Nanobody substitutions against a nuclear transport factor 2 family protein from Verrucomicrobium

Target sequence: MNATACEAPRPLPAHSPAELLANKYVAAMNSQNPDAVARCFDPDALVEDEHRRHTGTIQIHAWISEAFEKYHPMLDVRELTGGDGRITITGLVSGSFDGSPVMLQHQMEHDGWLITHLAIHPAE

Starting nanobody, numbered sequentially rather than by an antibody scheme: DVQLVESGGGVVQPGGSLRLSCVASGYTVSTAWNGWYRQAPGKEREKVAHILPDGNTGYADSAKGRFTISRDESKNTVYLQMNSLRPEDTAAYYCRAHLWPLLRSYWGQGTLVTVSS

Predicted structure:
Amino acid sequence: MNATACEAPRPLPAHSPAELLANKYVAAMNSQNPDAVARCFDPDALVEDEHRRHTGTIQIHAWISEAFEKYHPMLDVRELTGGDGRITITGLVSGSFDGSPVMLQHQMEHDGWLITHLAIHPAE
Amino acid sequence: DVQLVESGGGVVQPGGSLRLSCVASGYTVSTAWNGWYRQAPGKEREKVAHILPDGNTGYADSAKGRFTISRDESKNTVYLQMNSLRPEDTAAYYCRAHLWPLLRSYWGQGTLVTVSS
Repeated sequence: MNATACEAPRPLPAHSPAELLANKYVAAMNSQNPDAVARCFDPDALVEDEHRRHTGTIQIHAWISEAFEKYHPMLDVRELTGGDGRITITGLVSGSFDGSPVMLQHQMEHDGWLITHLAIHPAE
Repeated sequence: DVQLVESGGGVVQPGGSLRLSCVASGYTVSTAWNGWYRQAPGKEREKVAHILPDGNTGYADSAKGRFTISRDESKNTVYLQMNSLRPEDTAAYYCRAHLWPLLRSYWGQGTLVTVSS
């Protein structure tokens, strides 16, 4: 797959390393398993969520553990796009919070096997 | 106790090669994330390469095509083969292990690489 075009991000190729990583992340999130989520990340990875920064797997594990405990979020993926070391998961997140459900984008940078940067933003 | 001991650094001319070794104890190298970092004087430490338990590898752009990370389970050792060395590769090189069950990284003491004529 040639990802050098100047067009908008495209659907991830089936069975690509990027698609496999995205699916691993989604499965980990939907299993409510903080250890599985942490294993998706580079040891130096950064997560930006709710205007907070979480650096490294200890902070990332703590971040997602708290989110699972408070909100029990479930991610219903609507679109997977990417290219050039990026993945965007656009999906509906439901859970125990005001304003549920909400459409979010999980924007990732990765090295083909591990997430190096994750930013979570409202899609709407 | 997890310990990592680097060796193989030295002085080499531009275009030369070096192989760095990181002997691990307290864990099996094939069960962990292992990587090499470097830090030049006055700069932040940066990742150079890593190897995953399943054997897949990743490289910083500056290392691609020139450096190769590998491991030898029988010696419990991780290697960094550095070819086509340049003056900007001059740095202290550190190996790192990350053990996901512990969510903890361990670092070696570093080995110095100097590339100069």

Every structure here, and every gain, loss or lack of change in binding, is a computational estimate rather than a measurement.

1. Problem: With the starting nanobody as the reference, what does N56D+L103M, in CDR2 and CDR3, do? Solution: Predicted binding is reduced, and the reference stays. Binder N56 lies against target W113, and binder L103 against target H61. The variant has no reliable modelled placement, so neither the added charge nor the more flexible methionine can be singled out.

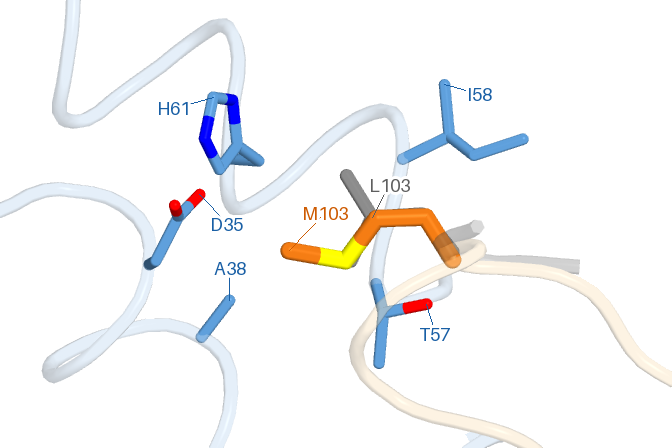
L103M near target T57, I58 and H61, with the old side chain gray, the new one orange and target residues blue. The close-ups each come from a single predicted structure, whose polar contacts are dashed; the description keeps to bonds found in a majority of the models.

2. Problem: How does W100Y+P101S, in CDR3, compare? Solution: Predicted binding is greatly improved, and this becomes the reference. Binder W100 touches target R39, whereas Y100 also reaches A38 and T57 and hydrogen-bonds to the F41 backbone. Binder H98 additionally settles against target T57. Tyrosine's smaller ring and hydroxyl plausibly suit this site. Neither residue at 101 makes a lasting contact, but this trial cannot separate the two substitutions.

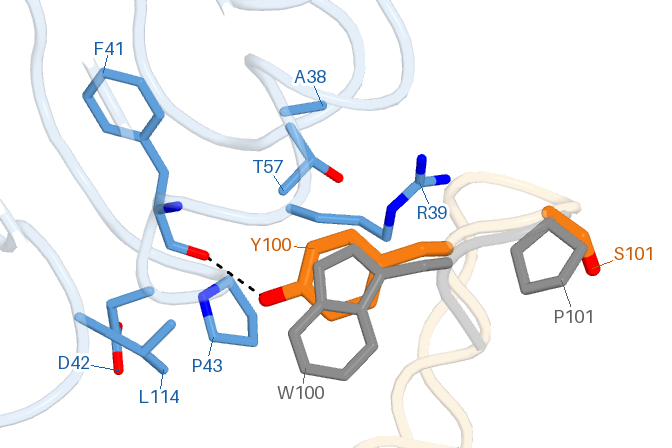
W100Y+P101S with target A38, R39, F41 and T57.

3. Problem: What follows from L103V+S105P, also in CDR3? Solution: Predicted binding is sharply reduced. In the reference, binder L103 rests on target helix residues I58 and H61, while S105 has no stable partner. The variant cannot be placed with confidence. A shorter side chain at 103 or a proline-constrained backbone could be responsible.

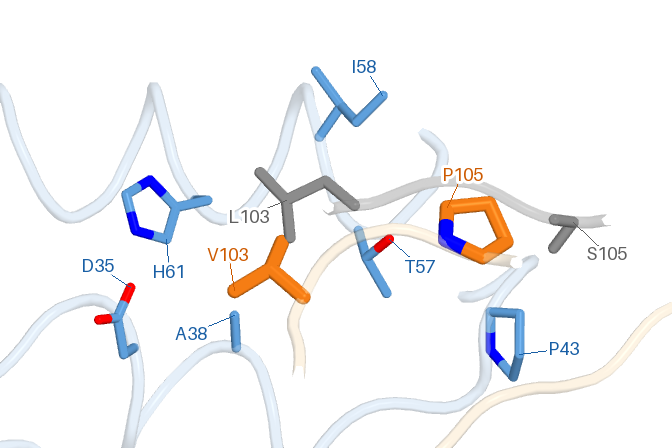
L103V+S105P with target P43, T57, I58 and H61.

4. Problem: What is the effect of R96S+H98F in CDR3? Solution: The pair is far inferior by the computed score. Binder R96 forms a salt bridge with target D44, and binder H98 touches target P43 and T57, hydrogen-bonding to the latter. Serine lacks the charge and phenylalanine the polar ring atoms, which may explain why no dependable binding arrangement emerges.

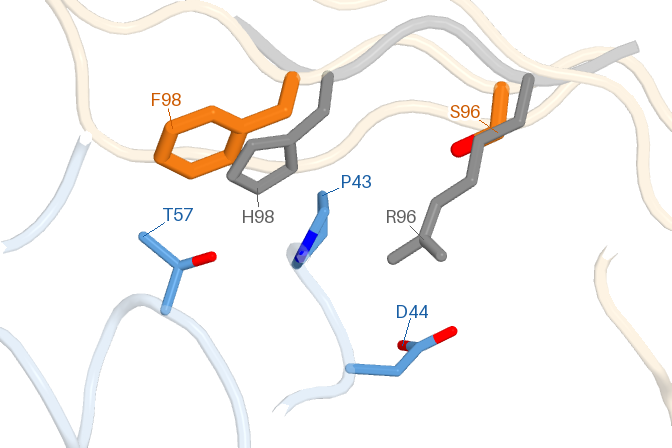
R96S+H98F with target P43, D44 and T57.

5. Problem: How does W33I, in CDR1, fare? Solution: Predicted binding is improved, making this the reference. Binder W33 lies on target P43, while I33 meets target L114. Binder H50 gains a hydrogen bond to the target G112 backbone, and binder Y37 loses its bond to target D44. The smaller hydrophobic side chain may let the surfaces settle together more favorably.

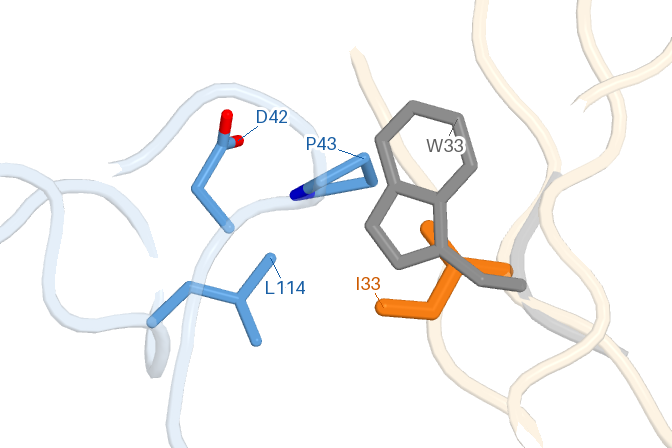
W33I with target D42, P43 and L114.

6. Problem: What does L52I+G58V, in CDR2, do? Solution: It is superior by the computed score and becomes the reference. Binder L52 touches target L114, and I52 covers W113 as well. Binder G58 only grazes target G112, whereas V58 lies against D111 and W113. The backbone of binder T57 gains a hydrogen bond to target W113, although binder I33 and H50 leave target L114 and H50 loses its bond to G112. Better nonpolar coverage of W113 probably outweighs these losses, with the credit belonging to the pair.

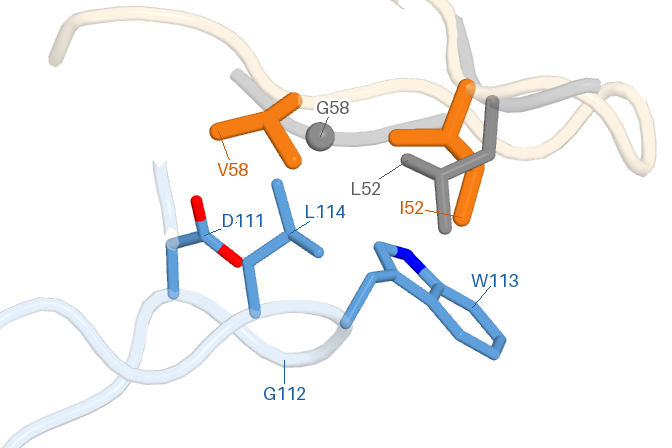
L52I+G58V with target D111, G112, W113 and L114.

7. Problem: How does H50Y+L103R, in CDR2 and CDR3, compare? Solution: Predicted binding is greatly reduced. Binder H50 only brushes the target, while Y50 contacts L114 and hydrogen-bonds to D111. Binder R103 keeps leucine's contacts with target I58 and H61, gives up target T57 and forms a salt bridge with target D35. The binder's backbone bond to target W113 disappears. The new polar contacts may not repay the disturbed fit and the cost of shedding water.

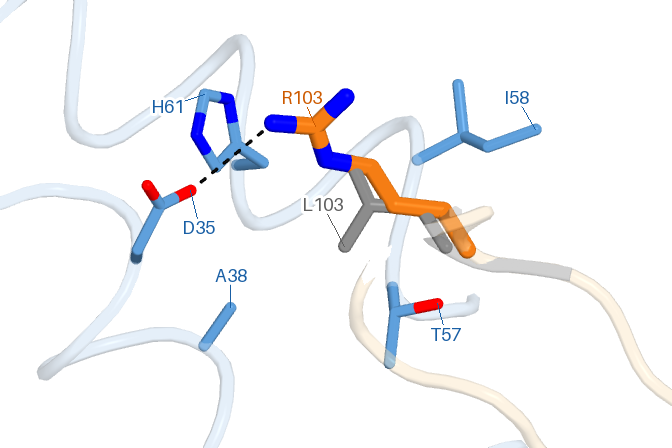
L103R with target D35, T57, I58 and H61.

8. Problem: What happens with Y100F in CDR3? Solution: Predicted binding is reduced. Binder F100 retains target R39 but loses A38, T57 and the hydrogen bond to the F41 backbone. Since only a hydroxyl is removed, that group probably both supplies the bond and holds the ring in position.

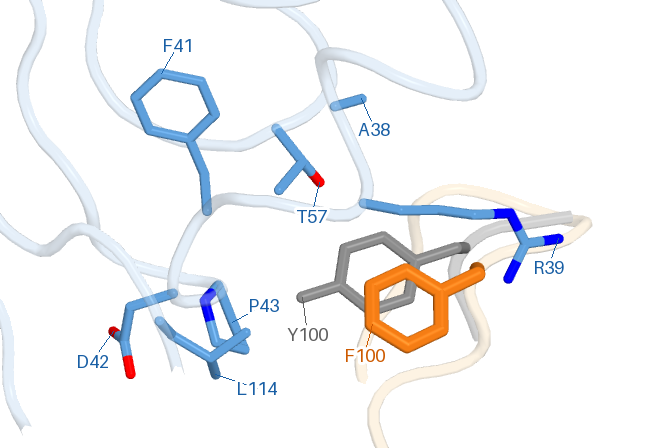
Y100F with target A38, R39, F41 and T57.

9. Problem: What does L103V do on its own? Solution: The variant is far inferior by the computed score. Binder V103 touches target T57, I58 and H61 just as leucine does, so the contacts do not explain the drop. The shorter, beta-branched valine may fill the site less well or alter the shape of CDR3.

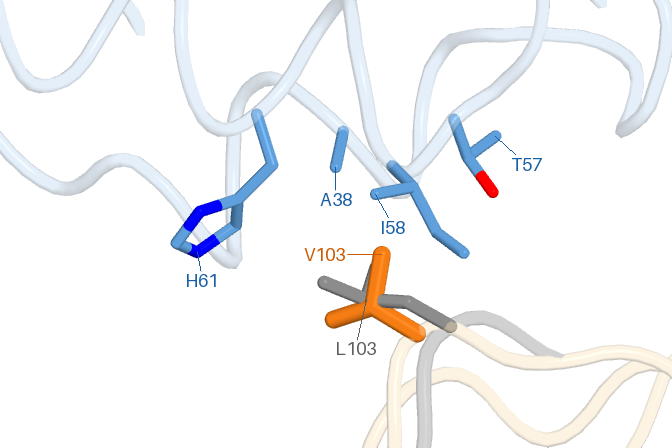
L103V with target A38, T57, I58 and H61.

10. Problem: How does I52W+R96E, in CDR2 and CDR3, fare? Solution: Predicted binding is strongly reduced, and the variant finds no convincing position on the target. Binder I52 fits against target W113 and L114, where tryptophan may be too bulky. Glutamate at 96 would replace the salt bridge to target D44 with repulsion between like charges. Either could contribute.

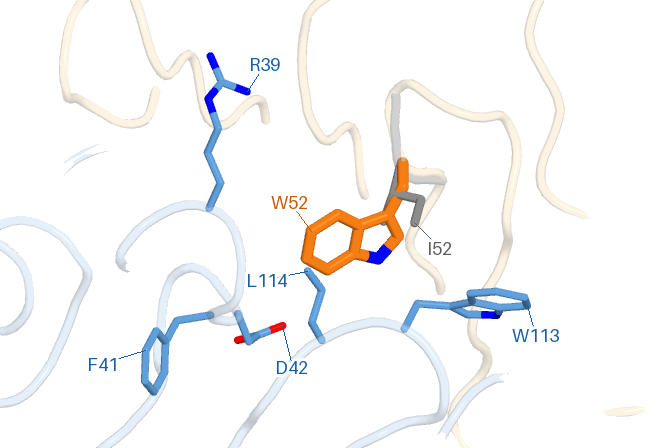
I52W, with the variant laid onto the earlier design's pose, near target W113 and L114.

11. Problem: What follows from I33T+L103F, in CDR1 and CDR3? Solution: Predicted binding is markedly reduced. Binder I33 now rests on target P43 in the reference, and the more polar T33 holds no lasting contact. Binder F103 adds target D35 and A38 to leucine's partners, but binder Y100 loses target A38, T57 and its bond to F41. The larger ring may crowd the tyrosine, though I33T could share responsibility.

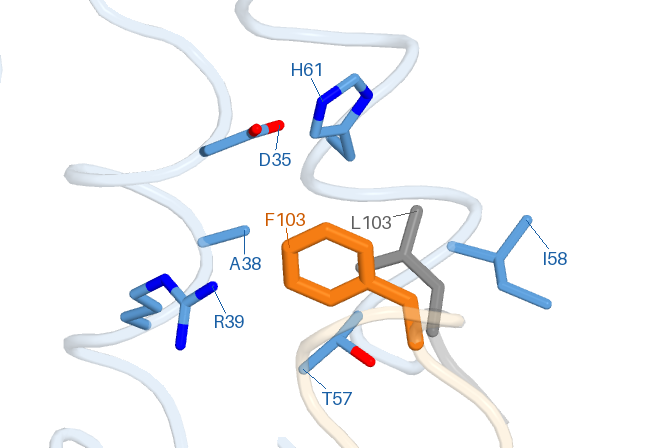
L103F with target D35, A38, T57, I58 and H61.

12. Problem: What is the effect of S101W+S105I in CDR3? Solution: By the computed score, it is much inferior. Binder S101 and S105 only skim target R39 and P43, respectively, and the variant has no trustworthy placement. Those faint contacts explain little, but larger hydrophobic side chains might clash or reshape the loop.

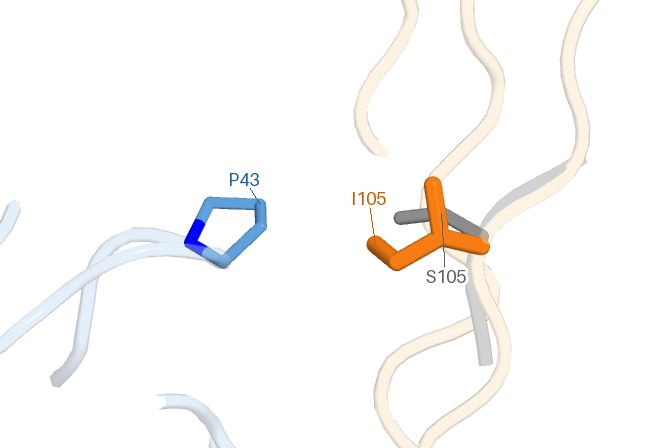
S105I, with the variant laid onto the earlier design's pose, near target P43.

13. Problem: How does H98N+Y100S, in CDR3, compare? Solution: Predicted binding is greatly reduced. Binder N98 keeps target P43 but loses both the contact and the hydrogen bond with target T57. Binder S100 retains only target R39. The binder's backbone bond to target W113 and its L103 contact with target I58 also go, while binder Y37 regains its bond to target D44. The small polar replacements seem unable to fill the space of the two rings.

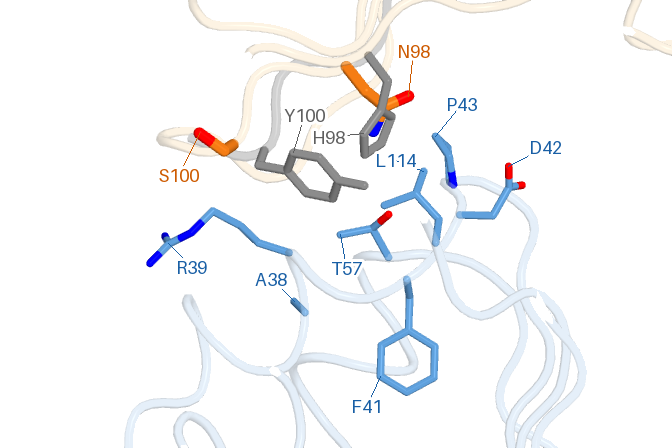
H98N+Y100S with target R39, F41, P43 and T57.

14. Problem: What does R96T, in CDR3, do alone? Solution: Predicted binding is reduced. Binder R96's salt bridge to target D44 is lost, and T96 finds no stable partner. Binder Y37 hydrogen-bonds to that aspartate instead, apparently an incomplete replacement. The result suggests that this position needs arginine's reach and positive charge.

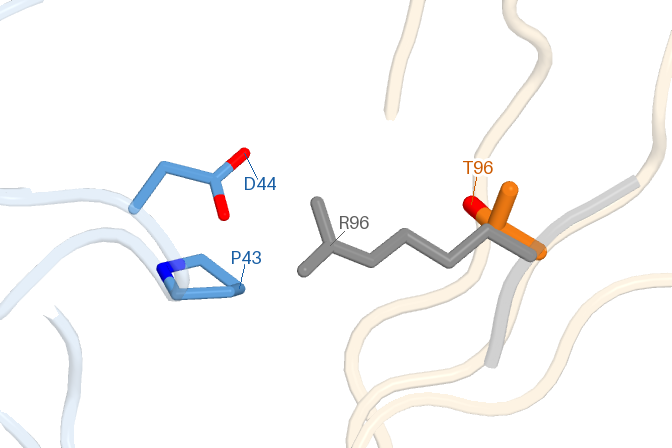
R96T with target P43 and D44.

15. Problem: How does T57V+Y100W, in the binder's CDR2 and CDR3, fare? Solution: The pair is inferior by the computed score. Binder V57 only brushes target W113, without the backbone hydrogen bond that threonine makes. Binder W100 keeps target A38 and R39 but loses target T57 and the bond to F41, and binder L103 also leaves target T57. Both regions lose contacts, so either substitution could matter.

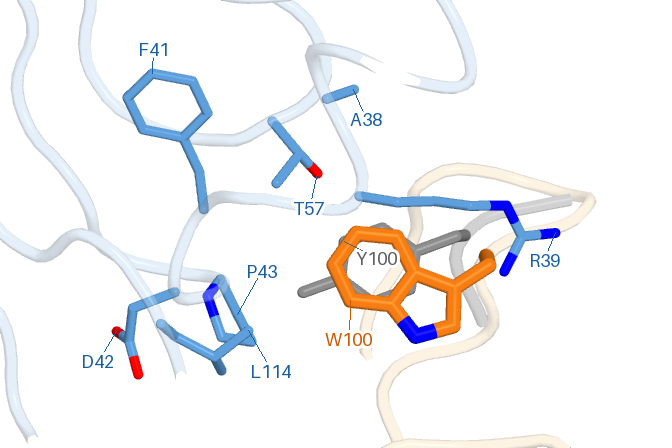
Y100W with target A38, R39, F41 and T57.

16. Problem: What happens with H98T+Y100V in CDR3? Solution: Predicted binding is severely reduced. Binder T98 still touches target P43 and T57 but lacks histidine's hydrogen bond. Binder V100 meets target D35, A38 and R39, giving up T57 and the bond to F41. Binder I33 gains target L114, but binder L103 loses target T57 and I58, and the backbone bond to target W113 goes. Nonpolar contact apparently cannot replace the rings and their hydrogen bonds.

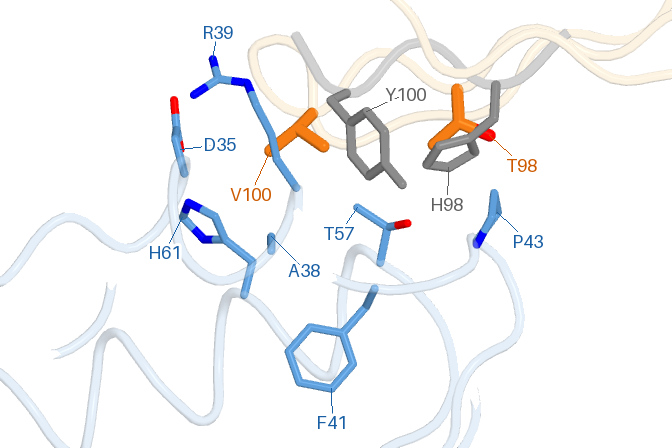
H98T+Y100V with target A38, R39, F41, P43 and T57.

17. Problem: What does Y100W do by itself? Solution: Predicted binding is reduced. As in trial 15, binder W100 keeps target A38 and R39 but loses the bond to F41, and both it and binder L103 lose target T57. These losses therefore need no change at binder position 57. The result also supports tyrosine as a contributor to the gain in trial 2.

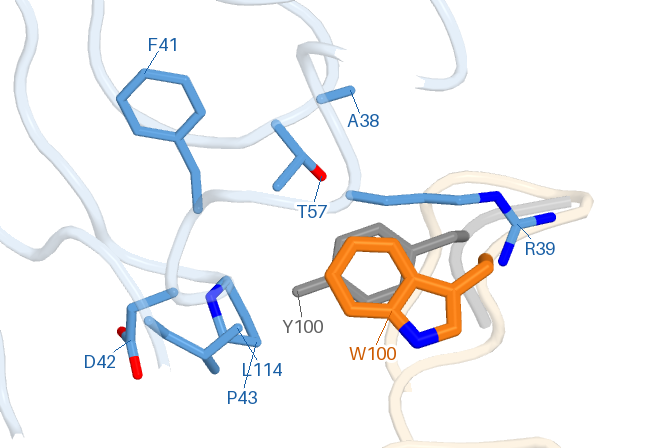
Y100W with target A38, R39, F41 and T57.

18. Problem: How does V58K, in CDR2, compare? Solution: It is inferior by the computed score. Binder V58 lies against target D111 and W113, while K58 touches only D111 and forms no salt bridge despite the opposite charge. Covering the tryptophan with a compact nonpolar group seems more valuable here than placing a charge near the aspartate.

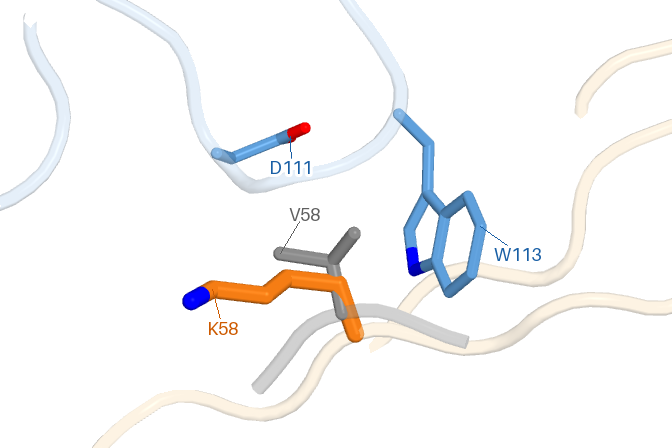
V58K with target D111 and W113.

The best design is the reference from trial 6, which carries W33I+L52I+G58V+W100Y+P101S. Its predicted binding is greatly improved over the start, and its interface is modelled with confidence.

Final nanobody: DVQLVESGGGVVQPGGSLRLSCVASGYTVSTAINGWYRQAPGKEREKVAHIIPDGNTVYADSAKGRFTISRDESKNTVYLQMNSLRPEDTAAYYCRAHLYSLLRSYWGQGTLVTVSS

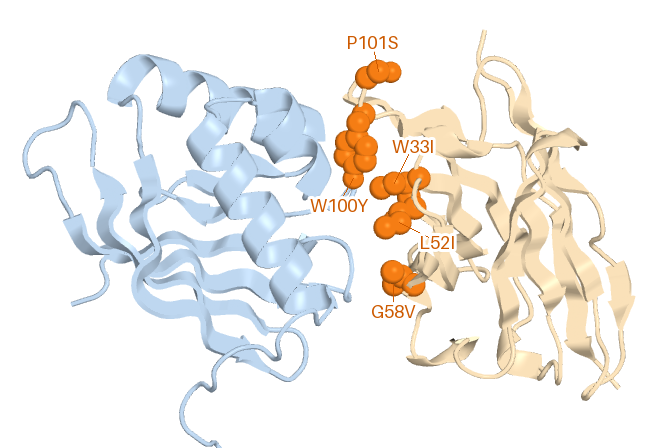
The final complex, with the target pale blue, the binder pale orange and the side chains that differ from the start as orange spheres.

Against this target, the predictions favor a CDR3 with tyrosine at 100, whose ring meets target A38, R39 and T57 while its hydroxyl reaches the F41 backbone. Beside it they favor leucine at 103, against the helical target residues T57, I58 and H61. Histidine at 98 touches target P43 and hydrogen-bonds to target T57, though its replacements were only tried alongside other substitutions. The target's acidic loop suits positive partners: binder R96 pairs with D44, and framework K47, which was never varied, pairs with D42.

Elsewhere the predictions favor compact hydrophobic side chains, with binder I33 on target P43, I52 on target W113 and L114, and V58 on target D111 and W113. Binder N56 and the backbone of binder T57 complete the hold on W113. They argue against removing the charge at 96, replacing the tyrosine at 100, shortening the leucine at 103 or putting lysine at 58. On the weaker evidence of paired substitutions, they also disfavor extra bulk at 52, 101, 103 and 105, and new contacts that come at the expense of the existing hydrogen bonds.